Side-chain replacements in a nanobody directed at a DUF2288 protein

The starting design is a 117-residue nanobody that sits with all three of its CDR loops against a DUF2288 domain-containing protein from Pseudomonadota, on a surface of helices, strands and connecting loops. All structures and binding effects described here are computed rather than measured. Residues are numbered sequentially along each chain, not by an antibody scheme.

Target sequence: MTNPKEILRAKVNLETAQMQWREMQRYFASGAAIFVAPELDLVETAYQMSEDNAPLISQWMAAGQFGKVTDEQAQVWWDADAVLWAVVVSPWVLVQPAGDDN

Starting nanobody sequence: QVQLVESGGGLVQAGDSLRLSCAASGRYFVLYTLGWFRQAPGKERERVASIGAFDDRTDYADSVKGRFTISRDNAKRTLYLQMNTLKPEDTAVYYCAAEDLRKDDYWGQGTQVTVSS

In CDR1, Tyr28 lies against target Met49 and Trp92, Val30 against target Ala54 and Ile57, and Leu31 against target Ile34 and Trp92. Binder Arg27 hydrogen-bonds to the backbone of target Ser50, and framework Arg77 forms a salt bridge with target Asp52. Phe54 of CDR2 covers target Met61, Gly67 and Lys68, while Leu101 and Arg102 of CDR3 lie near target Pro91 and Trp92. This design is the first template, the term used here for the best design so far, from which each mutant is made and against which it is judged.

The first mutant combines Thr33→Asp, Phe54→Gln and Leu101→Trp, which together are predicted to make the nanobody bind far better. Where Leu101 touched target Gly31 and Trp92, the broad indole of Trp101 spans target Ile34, Met61, Gly67, Lys68 and Trp92, taking over the surface that Phe54 covered. Gln54 instead hydrogen-bonds to the backbone of target Phe66, and position 33 has no stable contact before or after. The new division of packing and polar roles is a plausible cause, although this comparison cannot apportion credit. All three replacements enter the template.

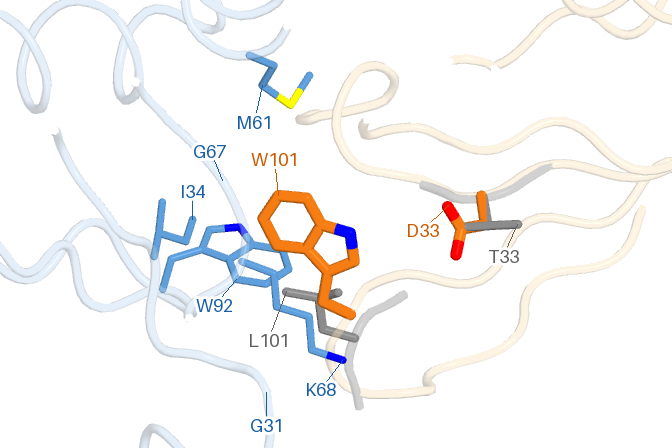
Leu101→Trp and Thr33→Asp, with the old binder laid onto the new pose, old side chains in gray, new ones in orange, and target residues including Ile34, Met61 and Trp92 in blue. These views use one predicted model apiece and draw its polar contacts as dashes; the text goes by what most predictions agree on, which may be fewer bonds.

The replacement Arg102→Leu is expected to leave binding about unchanged. Leucine rests on the same target residues as arginine, namely Gly31, Ala32, Pro91 and Trp92, which suggests that this patch needs an aliphatic surface more than a positive charge. Binder Asp100 loses its contact with target Trp92 at no evident cost. The template keeps Arg102.

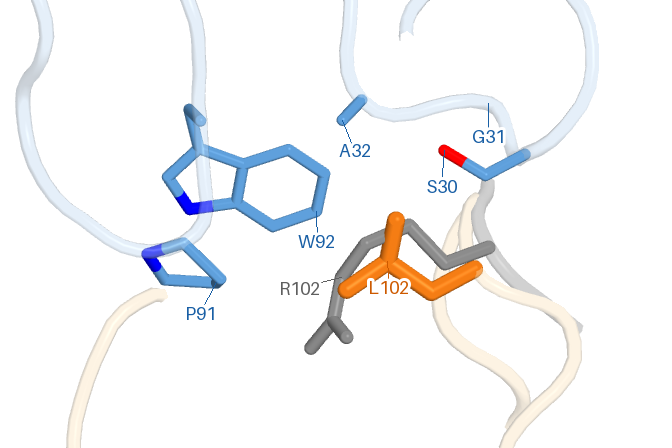
Arg102→Leu beside target Gly31, Ala32, Pro91 and Trp92.

With Arg27→Ser, Ala53→Gly and Arg102→Lys, the complex is predicted to form far less readily. Ser27 lacks the hydrogen bond to target Ser50, and Lys102 leaves the arginine's patch and only grazes target Ser30. Gly53, like the alanine, scarcely reaches target Met61. The losses at positions 27 and 102 are both plausible causes, but the effects cannot be separated, and no replacement is kept.

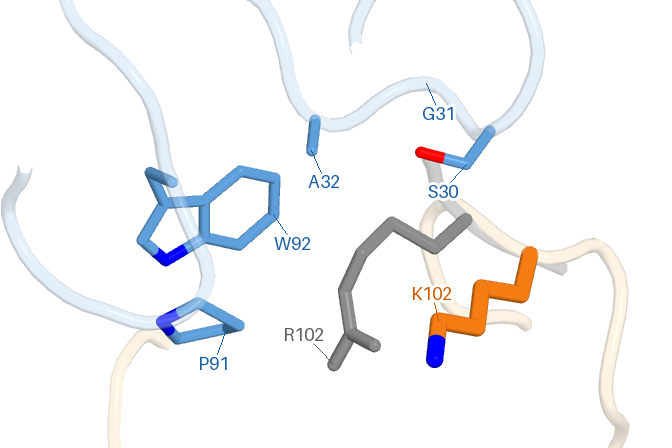
Arg102→Lys beside target Ser30, Gly31, Ala32, Pro91 and Trp92.

Ala53→Ile makes the nanobody a poorer predicted binder. Isoleucine turns a marginal contact with target Met61 into packing against both Met61 and Lys68. At the same time, binder Trp101 parts from target Ile34, and binder Val30 from target Ser58. The branched side chain may win its contacts by displacing its neighbours, and Ala53 stays.

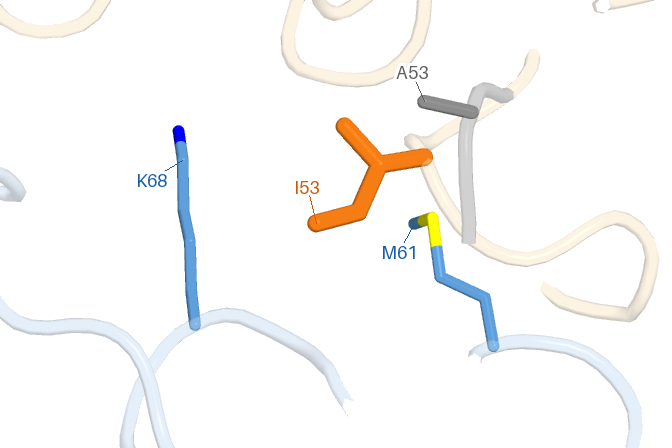
Ala53→Ile with target Met61 and Lys68.

The expectation for Leu31→Gln is weaker binding. In the template, leucine lies against target Met61 and Trp92, whereas glutamine keeps Trp92 and exchanges Met61 for Met49. An amide among these nonpolar side chains probably pays for shedding water without gaining a hydrogen bond to the target. The leucine is retained.

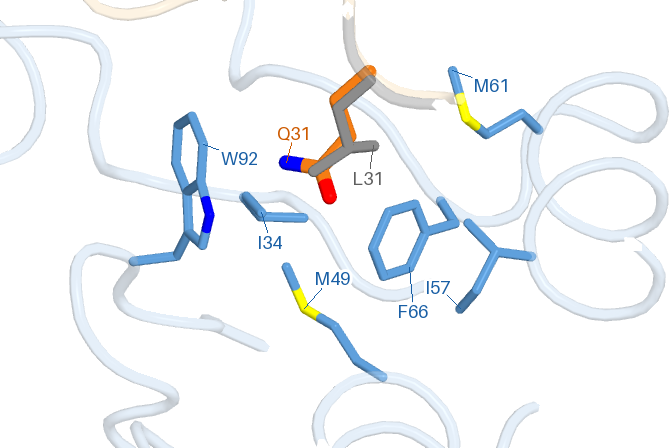
Leu31→Gln among target Met49, Met61, Phe66 and Trp92.

Upon Asp33→Ser, Ala53→Phe and Trp101→Leu, the modelled complex forms far less readily. Leu101 touches target Gly31, Lys68 and Trp92 but gives up the indole's contacts with Ile34, Met61 and Gly67. Phe53 meets target Met61, and position 33 still has no lasting partner. The result is consistent with an important role for Trp101, though added bulk at position 53 has already proved unfavourable alone. The template is unchanged.

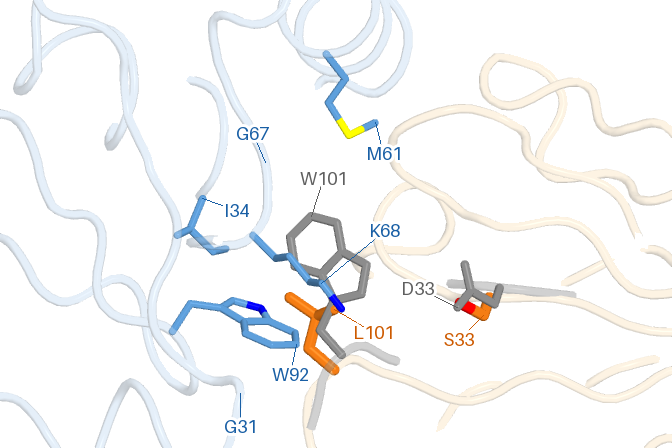
Trp101→Leu and Asp33→Ser, with target Ile34, Met61, Gly67, Lys68 and Trp92.

Gln54→Phe, which restores the starting residue, is predicted to make the nanobody bind less well. The ring leans on target Met61 but cannot reproduce the hydrogen bond to the backbone of target Phe66. This isolates one replacement from the first mutant: with Asp33 and Trp101 present, glutamine is preferred, probably because it satisfies a polar backbone group. Gln54 is kept.

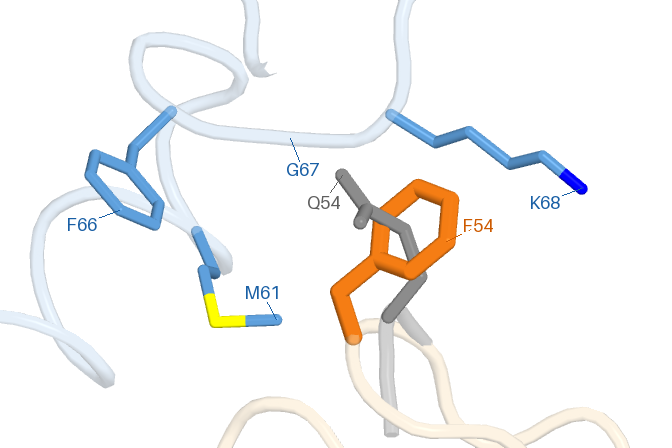
Gln54→Phe near target Met61, Phe66, Gly67 and Lys68.

Arg102→Trp is expected to weaken binding. Tryptophan keeps target Gly31, Pro91 and Trp92 and adds both packing and a main-chain hydrogen bond with target Ser30. However, it loses target Ala32, and the adjacent binder Trp101 loses target Met61. Accommodating another large ring may shift CDR3 from its better position, and the replacement is discarded.

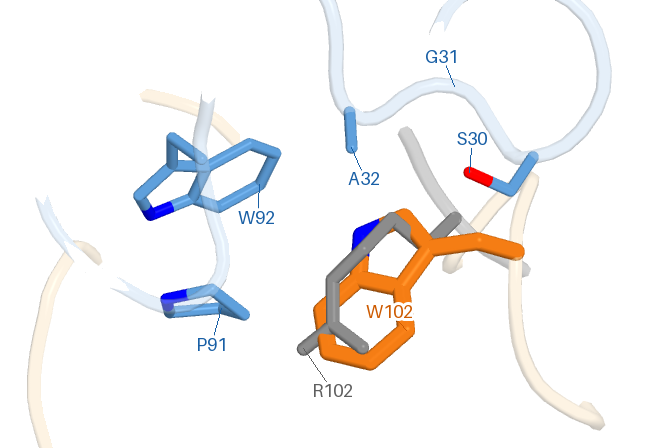
Arg102→Trp beside target Ser30, Gly31, Ala32, Pro91 and Trp92.

After Val30→Leu, the complex is computed to form far less readily. Valine rests on Ile57 and Ser58 of a target helix, and leucine extends this to target Ala54 and Met61. Yet the hydrogen bond from framework Asn74 to target Ser58 disappears, as do the contacts of binder Asp100 with target Trp92 and binder Trp101 with target Ile34. The longer side chain seems to act as a wedge, and Val30 remains.

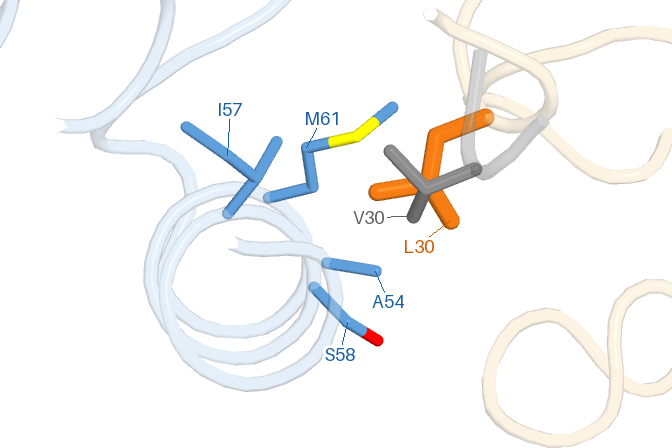
Val30→Leu against target Ala54, Ile57, Ser58 and Met61.

Val30→Ile makes the nanobody bind far worse in the prediction. Isoleucine keeps target Ile57 but trades Ser58 for Met61, and the same contacts of binder Asn74, Asp100 and Trp101 are lost. Because isoleucine shares valine's β-branching, the likely fault common to both mutants is size, with a single extra carbon enough to alter the fit. The template keeps valine.

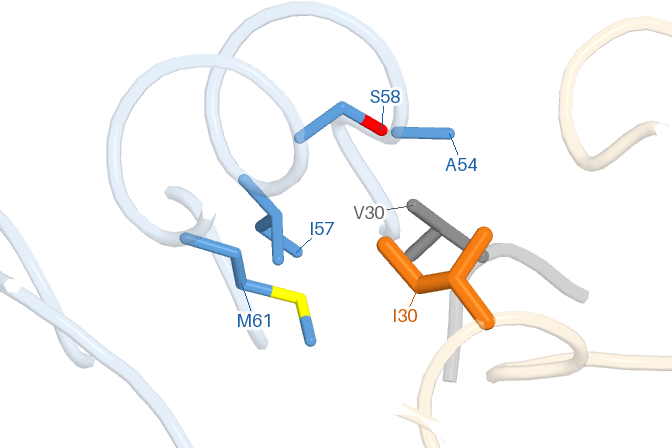
Val30→Ile against target Ala54, Ile57, Ser58 and Met61.

The prediction for Tyr28→Phe is that binding weakens. Without its hydroxyl, the residue still lies on target Met49 and Trp92, keeps its backbone hydrogen bond to target Asp52, and also reaches target Val89 and Pro91. These local contacts do not explain the decline. A small shift of the pose might, since binder Val30 and Asn74 both lose target Ser58. Tyr28 is retained.

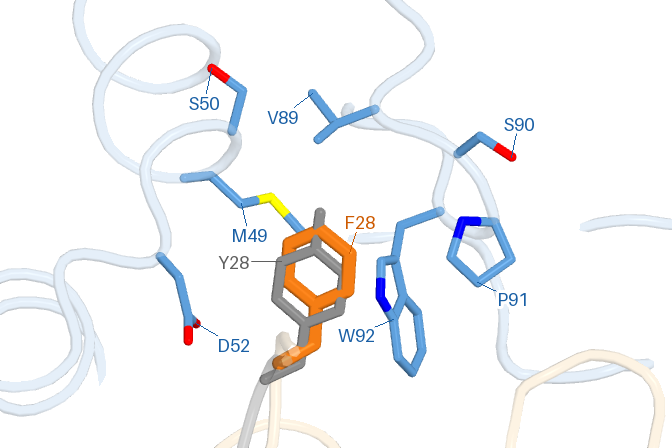
Tyr28→Phe among target Met49, Asp52, Val89, Pro91 and Trp92.

With Arg102→Tyr, the modelled complex forms less readily. Tyrosine contacts only target Ser30, abandoning Gly31, Ala32, Pro91 and Trp92. As with tryptophan at this position, binder Trp101 loses target Met61, suggesting that aromatic rings fit here less well than arginine or leucine. Arg102 stays in the template.

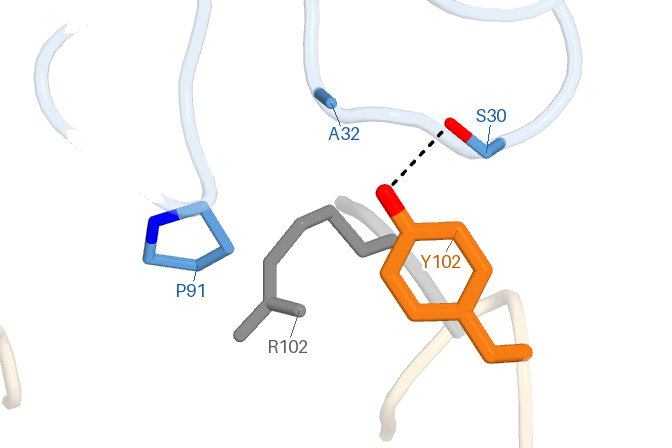
Arg102→Tyr near target Ser30, Ala32 and Pro91, with the old binder laid onto the new pose.

Asp56→Gly, in CDR2, is predicted to make the nanobody bind better. Neither residue makes a persistent contact with the target, but nearby binder Gln54 gains hydrogen bonds to the backbone of target Met61 and Lys68 while keeping that to Phe66. Glycine permits backbone angles that other residues disfavour, and may let the loop present the glutamine more effectively. Gly56 joins the template.

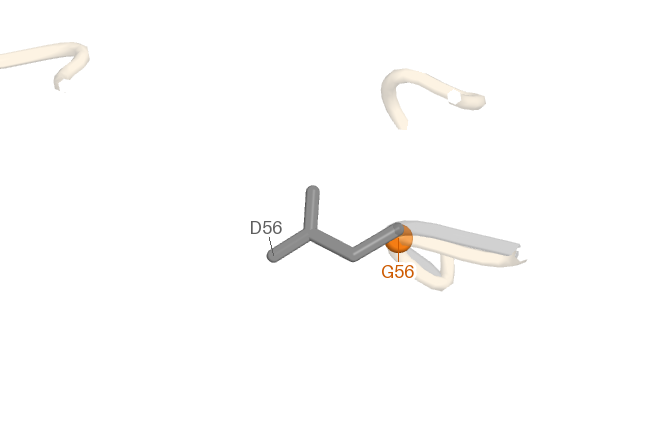
Asp56→Gly, with no target residue close enough to be drawn.

Leu31→Arg is expected to weaken binding greatly. The mutant cannot be placed reliably on the target, so there are no new contacts to compare with those of leucine on target Met61 and Trp92. Burying a long, charged side chain in this nonpolar site is presumably costly, in keeping with the milder penalty for glutamine. The replacement is not kept.

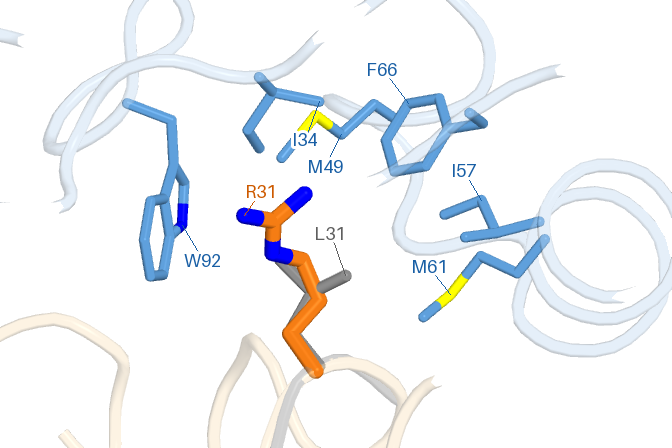
Leu31→Arg, with the mutant laid onto the earlier design's pose near target Met49, Ile57, Met61 and Trp92.

Upon Leu31→Tyr, the complex is predicted to form less readily. Tyrosine retains target Met61 and Trp92 and adds Met49, Ile57 and Phe66. Meanwhile, binder Tyr28 loses target Met49, binder Gln54 no longer rests against target Met61, and binder Asp100 leaves target Trp92. The ring appears to compete for space that its neighbours already use well, and Leu31 stays.

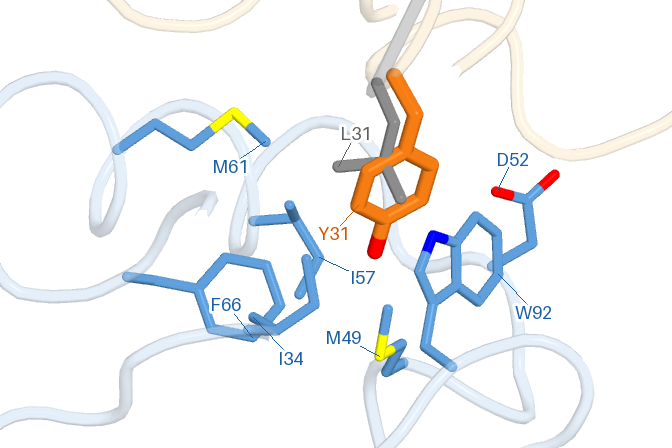
Leu31→Tyr among target Met49, Ile57, Met61, Phe66 and Trp92.

Together, Gly26→Ser, Leu31→Phe and Gln54→Phe make the nanobody a worse predicted binder. Phe31 reaches target Met49, Ile57 and Phe66 while leaving Met61, and binder Tyr28 again loses Met49. Phe54 lies on target Ile34, Met61, Gly67 and Lys68 at the price of the glutamine's hydrogen bonds, and Ser26 lacks glycine's faint contact with target Asp52. Both aromatic replacements echo earlier unfavourable mutants, but neither can be singled out. The template stands.

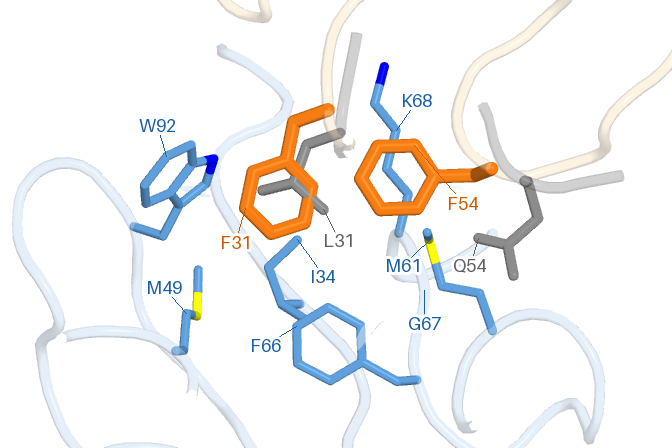
Leu31→Phe and Gln54→Phe, with target Ile34, Met49, Met61, Phe66, Lys68 and Trp92.

Tyr32→Leu is expected to strengthen binding. Neither residue contacts the target consistently, so the contacts offer no explanation. An effect on the shape of CDR1, next to binder Val30 and Leu31, is possible but remains conjecture. Leu32 is carried forward.

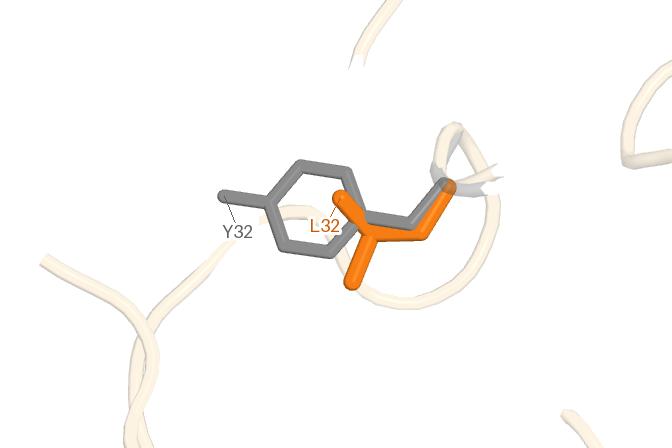
Tyr32→Leu, with no target residue near enough to be shown.

With Tyr28→Ala, Ala53→Val and Arg102→Tyr, the complex is computed to form far less readily, and no dependable pose emerges. Alanine removes the ring that lay on target Met49 and Trp92, valine adds bulk near target Met61, and Tyr102 was already unfavourable alone. Any of these may contribute, and none is adopted.

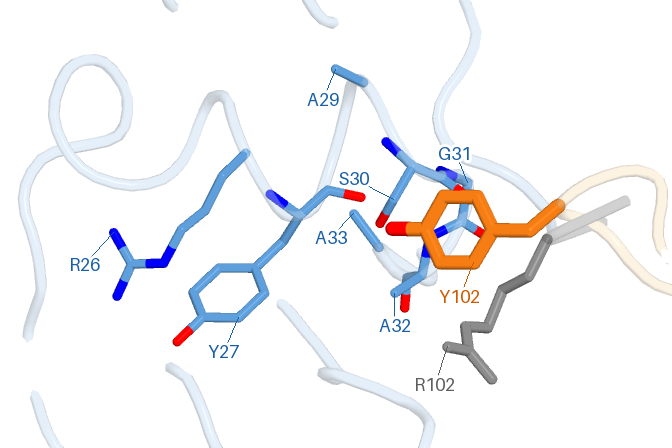
Arg102→Tyr, with the mutant laid onto the earlier design's pose near target Tyr27, Ser30, Gly31 and Ala32.

The best design overall carries Thr33→Asp, Phe54→Gln, Leu101→Trp, Asp56→Gly and Tyr32→Leu. It is predicted to bind far better than the starting nanobody, and its interface is modelled with confidence.

Final nanobody sequence: QVQLVESGGGLVQAGDSLRLSCAASGRYFVLLDLGWFRQAPGKERERVASIGAQDGRTDYADSVKGRFTISRDNAKRTLYLQMNTLKPEDTAVYYCAAEDWRKDDYWGQGTQVTVSS

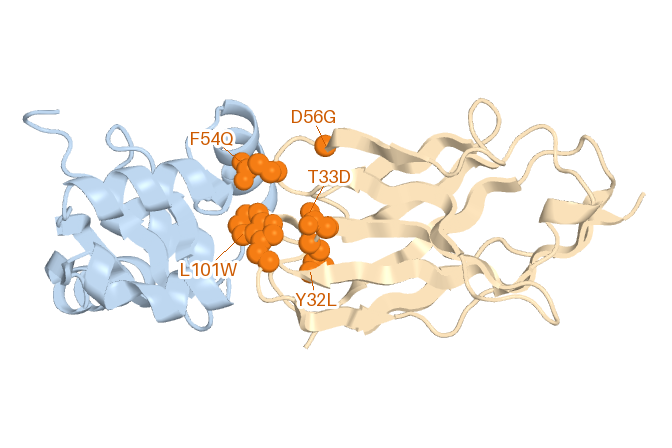
The whole final complex, with the target in pale blue, the binder in pale orange, and side chains that differ from the start as orange spheres.

The predictions favour a binder that covers the nonpolar surface around target Ile34, Met49, Ile57, Met61 and Trp92 with side chains of closely matched size: tyrosine at position 28, valine at 30, leucine at 31 and tryptophan at 101, although the last was only changed alongside other replacements. Beside this core, they favour glutamine at 54 to hydrogen-bond with the target backbone, and arginine or leucine at 102 to lie across target Gly31, Ala32, Pro91 and Trp92. Binder Arg27, Asn74 and Arg77 supply polar links to target Ser50, Ser58 and Asp52, respectively, though their individual worth is untested. Binder Gly56 and Leu32 help without steady contact, perhaps through loop shape.

The same predictions argue against polar or charged residues at binder position 31, aromatic rings at 31, 54 or 102, extra bulk at 30 or 53, and removal of the Tyr28 hydroxyl. On this target, a side chain that gains contacts of its own often costs its neighbours theirs, and the favoured designs are those that keep the whole interface seated.